Mutating a minibinder against a Paraflavitalea DUF4468 protein

The target is a DUF4468 domain-containing protein from Paraflavitalea, possibly a single domain of it.

Target sequence: MRSLLFILLIMSVDAEAQLPRNTLDQYEYAQEITLNAPDSLLKQRARNFFRQPFIIHWDSVAFVEAAHTGKGHIMMRINHWFSGFTVPIALTLEIEVKDNGYRYSIRHLEADKKNSIYLFPLEQKPEAVNSVVYEQLLQKTQRYIGSTISMLKRFMQGDL

Starting binder: MSNKYYKSKNPEAMARNTEDEIRELEEAIEEAKKSGNKIKAYALEVVLELAKEDLEDIRKSIQ

This is the structural model for those sequences.
Amino acid sequence: MRSLLFILLIMSVDAEAQLPRNTLDQYEYAQEITLNAPDSLLKQRARNFFRQPFIIHWDSVAFVEAAHTGKGHIMMRINHWFSGFTVPIALTLEIEVKDNGYRYSIRHLEADKKNSIYLFPLEQKPEAVNSVVYEQLLQKTQRYIGSTISMLKRFMQGDL
Amino acid sequence: MSNKYYKSKNPEAMARNTEDEIRELEEAIEEAKKSGNKIKAYALEVVLELAKEDLEDIRKSIQ
């Protein structure tokens, strides 16, 4: 067994490579998942997930027949030297239930900069935002969304 | 203007707030386990782990 080949295949050093992009070069987390569960049960589980403000604080939620959409934000703690501050990261989660399975999509990732009512898309670092802060935003966004997806999958599987 | 969009705090205050959050999460997890609510207990444990990671990062920035 050549362990060197396994180590090279696992190593990743680019934080921006951890946030997947869609065909429009925008950050998007999406996956289609097949389960052996009725659509009505999956819709109920999705609704239950949206009632849980564990990681994401939901600003609005809409339930339409087969699609459930939530707009919310994550409160991220950012540190840089002797400064600590909280940055809200806005997002949209959609869960579409069909064919005894579901598809989720997380899109429209936007960060609020201090003293601004204008959000900026995470794809576009503003000049006024420090690059170390920006890299932390990307890294923590990946971690928090990854945890959200894991939690969503457990809710939809009924394992909880 | 709403303060929910952005706040600036020194690292020591942020650490204390995060420590308080961790205590509240630990209490909520125990309550969920006692009531047999496995879904809530699991979800709160995920949030707790994220808060602990944040606290570690905050404490490093103080040093």

Every structure and binding effect here is computed rather than measured.

Q: Binder Tyr6, in a loop, rests on target Phe85 and Thr86, and Tyr42, in helix 2, on target Arg154 and Leu160. Does a variant with histidine in place of Tyr6 and isoleucine in place of Tyr42 gain or lose affinity?

A: It loses predicted affinity and has no reliable pose. Both replacements are smaller and may cover less target surface, but their effects cannot be separated.

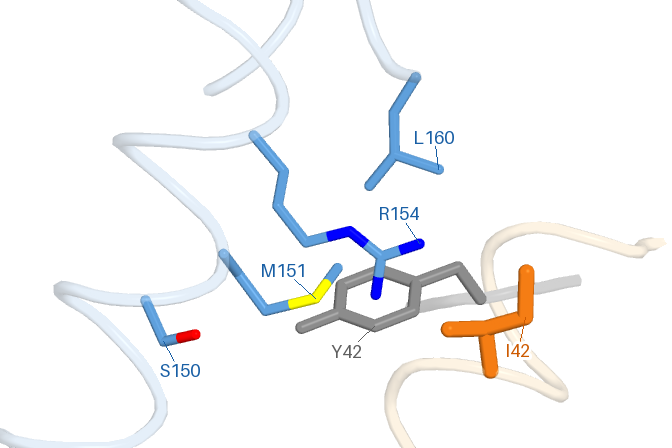
Isoleucine in place of Tyr42 near target Met151, Arg154 and Leu160, with the old side chain gray, the new one orange and target residues blue. Dashes in these pictures mark polar contacts in a single prediction; the text follows the consensus of the predictions, so the two can differ.

Q: Binder Glu21, in helix 1, forms a salt bridge with target Arg77, and Leu44, in helix 2, lies against target Phe54. Classify the effect on binding of leucine in place of Glu21 and valine in place of Leu44.

A: Sharply decreased, by prediction, with no trustworthy pose. Leucine cannot pair with arginine, and valine has less reach, so either could be responsible.

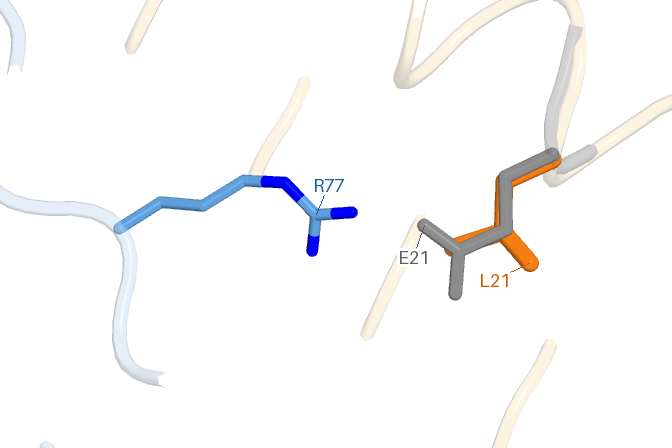
Leucine in place of Glu21 near target Arg77, laid onto the earlier pose.

Q: Binder Ser61, late in helix 2, grazes target Asn79 and Trp81. Predict the consequence of leucine in its place.

A: Probably weaker engagement, and the pose is uncertain. A small polar residue may suit this edge better than a bulky hydrophobic one.

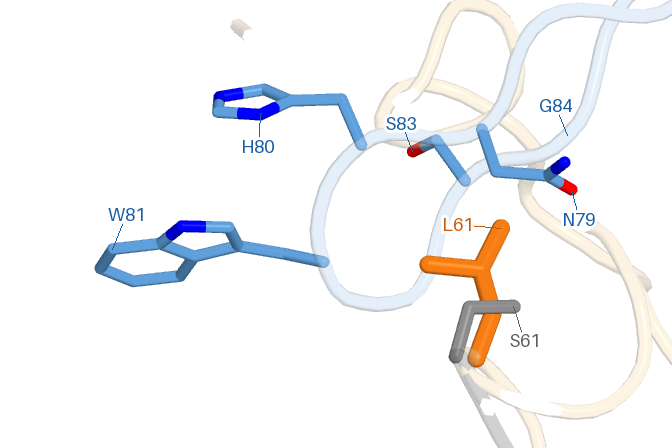
Leucine in place of Ser61 near target Asn79 and Trp81, laid onto the earlier pose.

Q: Binder Met1 has no lasting target contact, while Asp57, in helix 2, pairs with target Lys140. Would serine in place of Met1 and valine in place of Asp57 outcompete the baseline, the best design so far?

A: No, it is predicted to lose, and no dependable pose emerges. Removing the charge that complements Lys140 is the likelier cause.

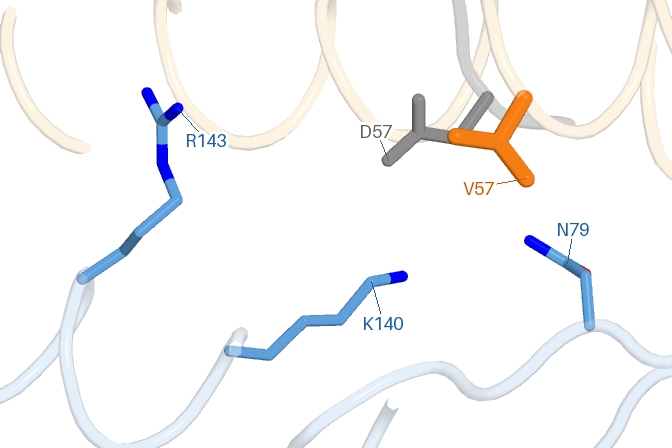
Valine in place of Asp57 near target Lys140 and Arg143.

Q: Binder Ala43, in helix 2, sits against target Phe54 and Met151. Does glycine in its place gain or lose affinity?

A: It gains greatly in predicted affinity and becomes the baseline. Gly43 only brushes those residues. Glycine usually destabilizes helices, but dropping the methyl group may let this one settle better against the target.

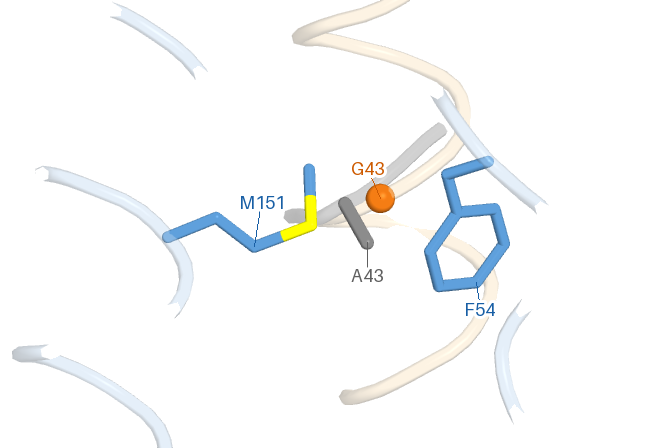
Glycine in place of Ala43 near target Phe54 and Met151.

Q: Binder Lys9, in the loop, shares a backbone hydrogen bond with target Gly84, and Tyr42 covers target Met151, Arg154 and Leu160. Classify the effect of phenylalanine in place of Lys9 and arginine in place of Tyr42.

A: Predicted binding is greatly decreased. The binder docks differently, with Phe9 on target Trp81 and Phe82, and Arg42 close to target Arg154. Repulsion between the arginines plausibly contributes.

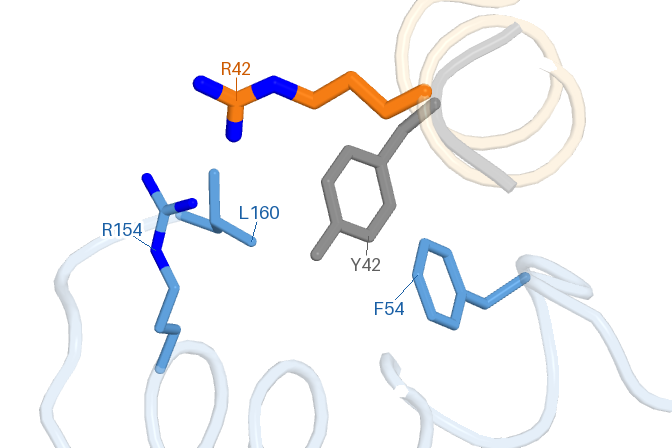
Arginine in place of Tyr42 near target Phe54, Arg154 and Leu160, with the old binder laid onto the new pose.

Q: Binder Met1 stays clear of the target, and Asp57 now pairs with both target Lys140 and Arg143. Predict the consequence of phenylalanine in place of Met1 and isoleucine in place of Asp57.

A: Probably weaker engagement. The pose shifts, Phe1 finds no stable partner and Ile57 merely grazes Arg143. As with valine, the missing negative charge is the likely cost.

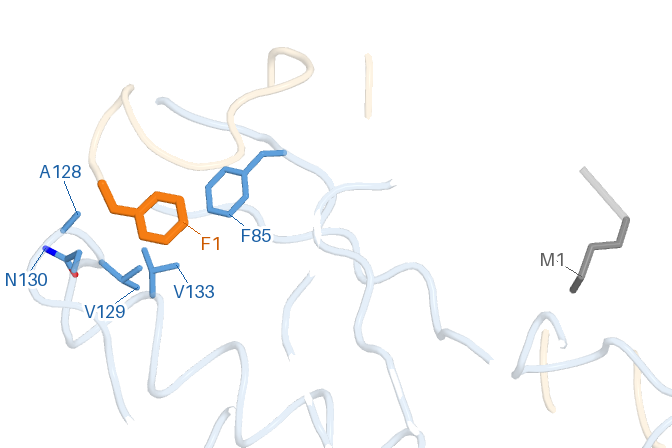
Phenylalanine in place of Met1 near target Phe85, Val129 and Val133, with the old binder laid onto the new pose.

Q: Binder Asn3 has no regular target contact, while Leu50, in helix 2, nestles among target Ile55, Arg143, Tyr144 and Ser147. Would tyrosine in place of Asn3 and methionine in place of Leu50 outcompete the baseline?

A: No, it is predicted to lose heavily. In a different pose, Tyr3 stays unengaged and Met50 retains only Arg143. Flexible methionine may fill this site less well than branched leucine.

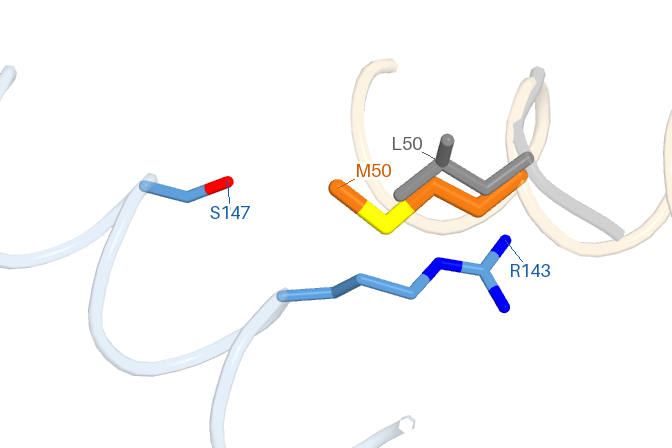
Methionine in place of Leu50 near target Arg143 and Ser147, with the old binder laid onto the new pose.

Q: Binder Val47, in helix 2, presses on target Phe54. Does threonine in its place gain or lose affinity?

A: It loses predicted affinity. The pose shifts, Thr47 only skims target Phe54 and Ile55, and binder Met14 leaves target Arg77. Threonine is shaped like valine, so its hydroxyl is probably what suits this nonpolar patch poorly.

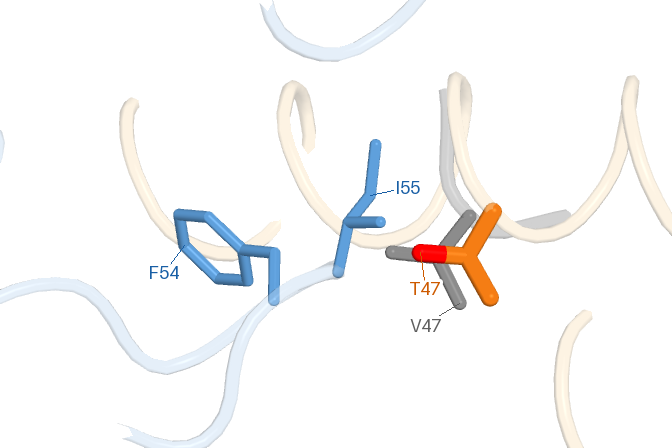
Threonine in place of Val47 near target Phe54 and Ile55.

Q: Binder Met14, in helix 1, lies on target Arg77, Gly84 and Phe85. Classify the effect of phenylalanine in its place.

A: Strongly decreased, in the prediction. The binder adopts another pose, with Phe14 against target Asn79, His80, Trp81 and Val132. The rigid ring may not fit where methionine did.

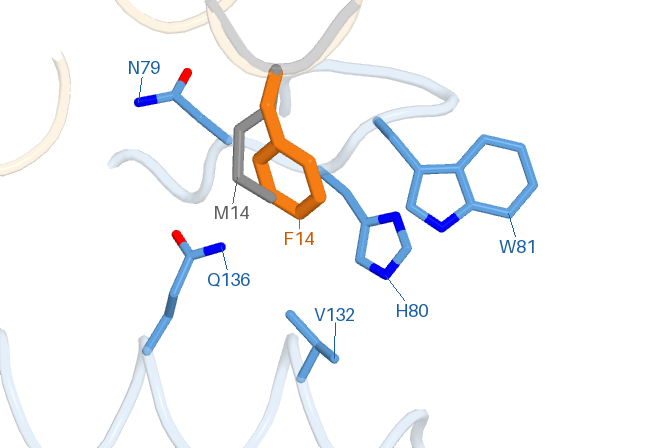
Phenylalanine in place of Met14 near target Asn79, His80, Trp81 and Val132, with the old binder laid onto the new pose.

Q: Binder Lys9 has its backbone bond to target Gly84, and Ile62, ending helix 2, has no persistent contact. Predict the consequence of asparagine in place of Lys9 and methionine in place of Ile62.

A: Probably stronger engagement, and both mutations enter the baseline. Asn9 gives up that bond and brushes target Phe82 and Ser83, Met62 stays unengaged, and binder Lys7 now rests on target Phe85. A rearranged loop may help, though neither mutation is tested alone.

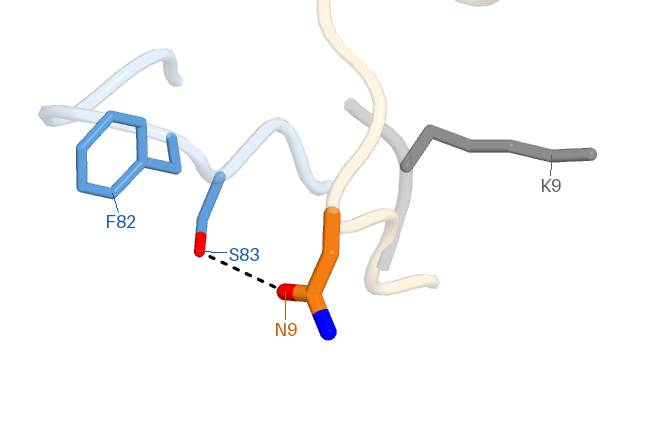
Asparagine in place of Lys9 near target Phe82 and Ser83, with the old binder laid onto the new pose.

Q: Binder Met14 contacts target Gly84 and Phe85, and Leu50 occupies its site beside target Tyr144. Would isoleucine in place of Met14 and tyrosine in place of Leu50 outcompete the baseline?

A: Plausibly not; they are predicted to be evenly matched, and the baseline stays. In a different pose, Ile14 meets target Asn79, His80 and Trp81. Tyr50 lies against target Arg143 and Tyr144 and hydrogen-bonds to Ser147 and the Arg143 backbone, perhaps offsetting what is lost.

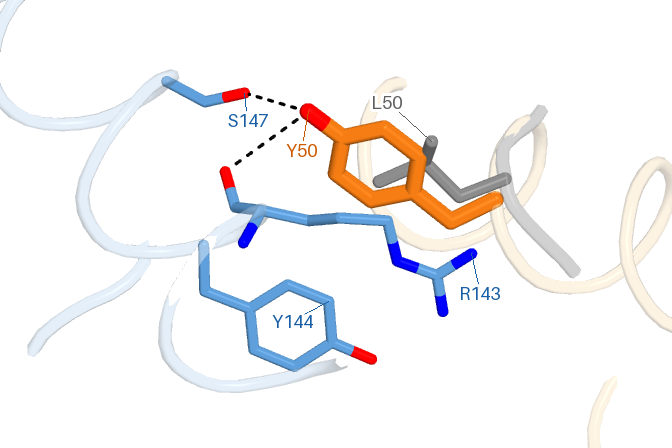
Tyrosine in place of Leu50 near target Arg143, Tyr144 and Ser147, with the old binder laid onto the new pose.

Q: Binder Asn9 lightly touches target Phe82 and Ser83, and Leu50 spans target Ile55, Arg143, Tyr144 and Ser147. Is affinity gained or lost with phenylalanine in place of Asn9 and aspartate in place of Leu50?

A: Much predicted affinity is lost. Phe9 only grazes Phe82. Asp50 pairs with target Lys140 and Arg143 and hydrogen-bonds to Tyr144, but the pose shifts and binder Tyr6, Lys7 and Tyr42 lose contacts. New salt bridges apparently cannot repay the lost packing.

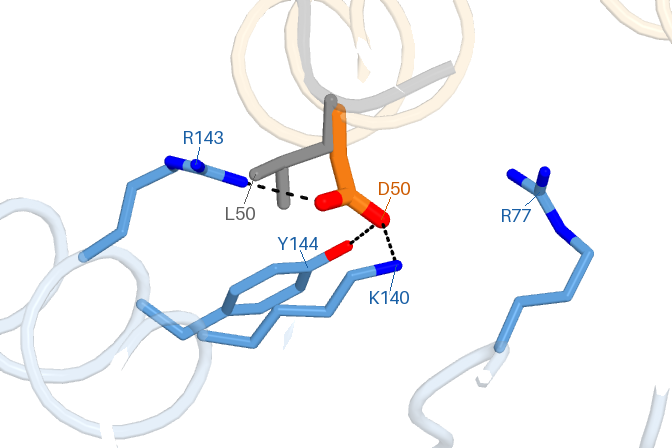
Aspartate in place of Leu50 near target Lys140, Arg143 and Tyr144, with the old binder laid onto the new pose.

Q: Binder Glu21 pairs with target Arg77, and Glu53, in helix 2, with target Arg143. Classify the effect of valine in place of Glu21 and aspartate in place of Glu53.

A: Decreased, by prediction. Both salt bridges disappear, as do loop contacts with target Phe85 and Thr86. Val21 is uncharged and hardly reaches Arg77, while Asp53 still touches Arg143 but seems too short to pair with it.

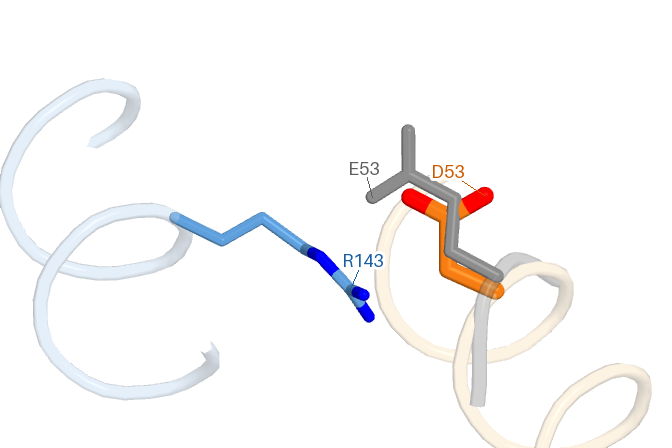
Aspartate in place of Glu53 near target Arg143.

Q: Binder Ser2, in the loop, has no consistent target contact. Predict the consequence of arginine in its place.

A: Probably no change in engagement, so the baseline stands. Arg2 just brushes target His57 and Met75, likely too lightly to matter.

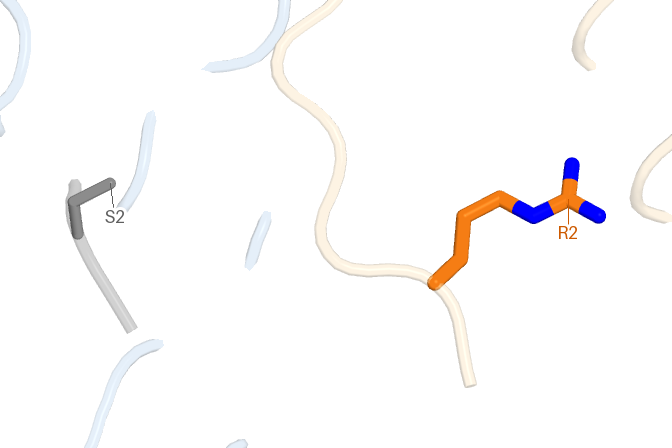
Arginine in place of Ser2, with the old binder laid onto the new pose and no target residue close enough to draw.

Q: Binder Lys4 skims target Met75 and Thr86, and Asn9 skims target Phe82 and Ser83. Would arginine in place of Lys4 and glycine in place of Asn9 outcompete the baseline?

A: Plausibly not; the prediction is about level, and neither mutation is kept. Arg4 holds no contact. Gly9 bonds to the backbone of target Gly84, but binder Tyr6 and Ser8 lose backbone bonds and Lys7 leaves target Phe85, so the changes may cancel.

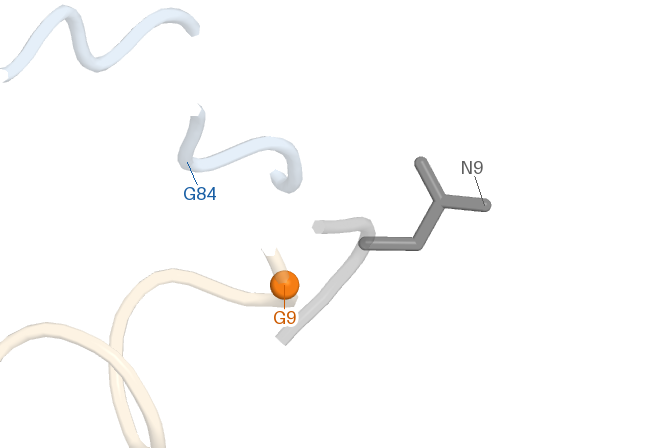
Glycine in place of Asn9 near target Gly84, with the old binder laid onto the new pose.

Q: Binder Lys7 rests on target Phe85, and Asn9 brushes target Phe82 and Ser83. Is affinity gained or lost with phenylalanine in place of Lys7 and glycine in place of Asn9?

A: Predicted affinity is gained, and both mutations join the baseline. Phe7 lies on target Gly84 and bonds through its backbone to Thr86, while Gly9 bonds to the Gly84 backbone. Binder Tyr5 gains a bond to Thr86 and Tyr6 reaches target Met75, although Tyr6 and Ser8 lose their backbone bonds. The loop seems to pair better with this target strand. The previous variant also had Gly9, which points to Phe7 without isolating it.

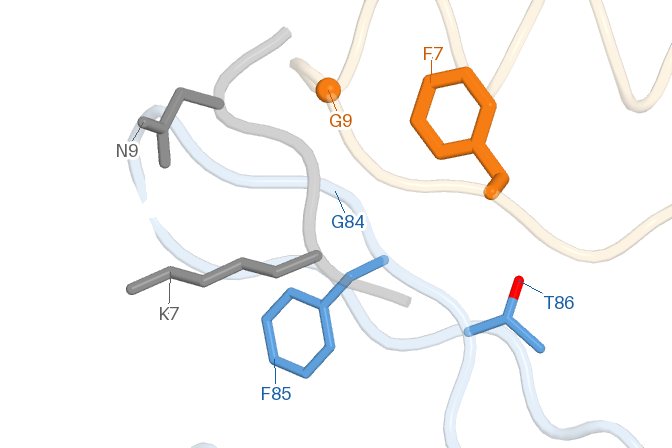
Phenylalanine in place of Lys7 and glycine in place of Asn9 near target Gly84, Phe85 and Thr86, with the old binder laid onto the new pose.

Q: Binder Asn10, in the loop, grazes target Phe82, Ser83 and Gly84, and Glu21 pairs with target Arg77. Classify the effect of serine in place of Asn10 and glutamine in place of Glu21.

A: Essentially unchanged, by prediction, and the baseline remains. Ser10 stays peripheral. Binder Gln21 and Asn17 hydrogen-bond to Arg77, though Asp54 lets go of it and Tyr5 loses its bond to target Thr86. A polar partner for Arg77 may suffice at position 21.

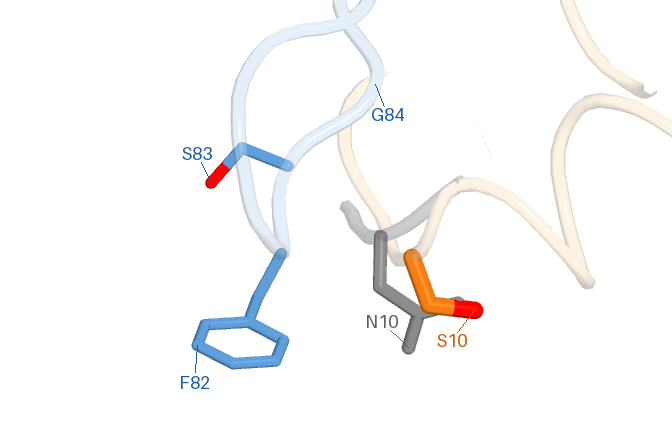
Serine in place of Asn10 near target Phe82, Ser83 and Gly84.

Q: In helix 2, binder Ile39 contacts target Phe54, Phe155 and Leu160, and Val46 contacts target Met151. Predict the consequence of phenylalanine in place of Ile39 and leucine in place of Val46.

A: Probably much weaker engagement. Both keep their partners, Phe39 adds target Gln52 and binder Lys40 reaches Phe54, while Tyr5 loses its bond to target Thr86. These contacts do not explain so large a drop, though crowding is possible.

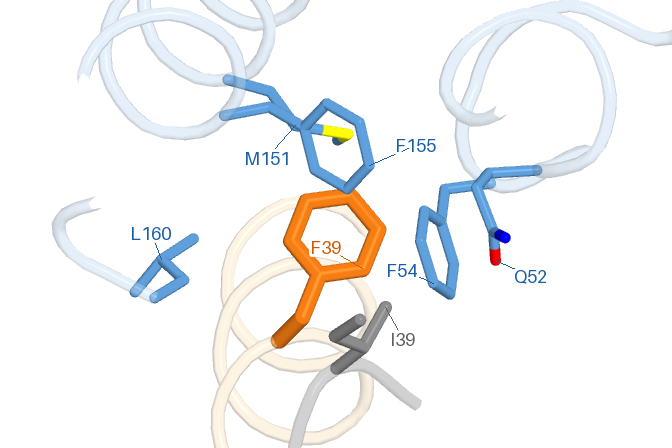
Phenylalanine in place of Ile39 near target Gln52, Phe54, Phe155 and Leu160.

The best design overall carries Phe7, Gly9, Gly43 and Met62. It is predicted to bind far better than the start, with a confidently modelled interface.

Final binder: MSNKYYFSGNPEAMARNTEDEIRELEEAIEEAKKSGNKIKAYGLEVVLELAKEDLEDIRKSMQ

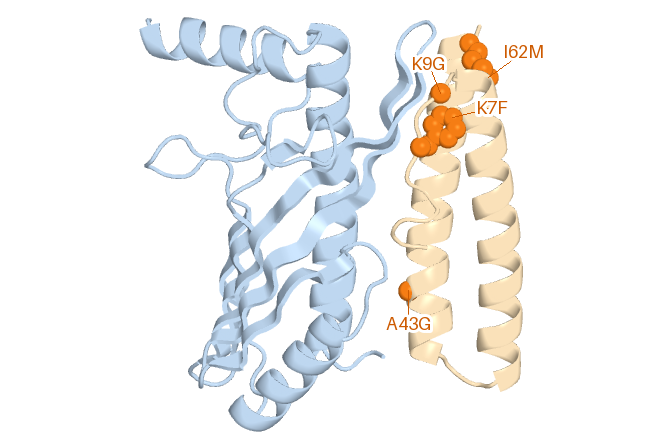
The final complex, with the target pale blue, the binder pale orange and side chains that differ from the start as orange spheres.

Against the target's nonpolar patch of Phe54, Met151, Phe155 and Leu160, the predictions favor a close fit from helix 2: Ile39, Tyr42, Val46 and Val47, with glycine at 43. Leucine suits binder position 50, beside target Ile55 and Tyr144; tyrosine breaks even only alongside Ile14 in another pose.

Target Arg77, Lys140 and Arg143 favor acidic partners, supplied by binder Glu21, Glu53, Asp54 and Asp57, with glutamine apparently tolerated at 21. The target strand from Gly84 to Thr86 favors backbone pairing with a loop bearing Phe7 and Gly9, and methionine at 14 nearby.

The predictions argue against phenylalanine at binder position 14, threonine at 47 and leucine at 61. Less certainly, since these come in pairs, they disfavor hydrophobic residues at 21 or 57, isoleucine or arginine at 42, methionine or aspartate at 50, a shorter acid at 53, and added bulk at 39 and 46.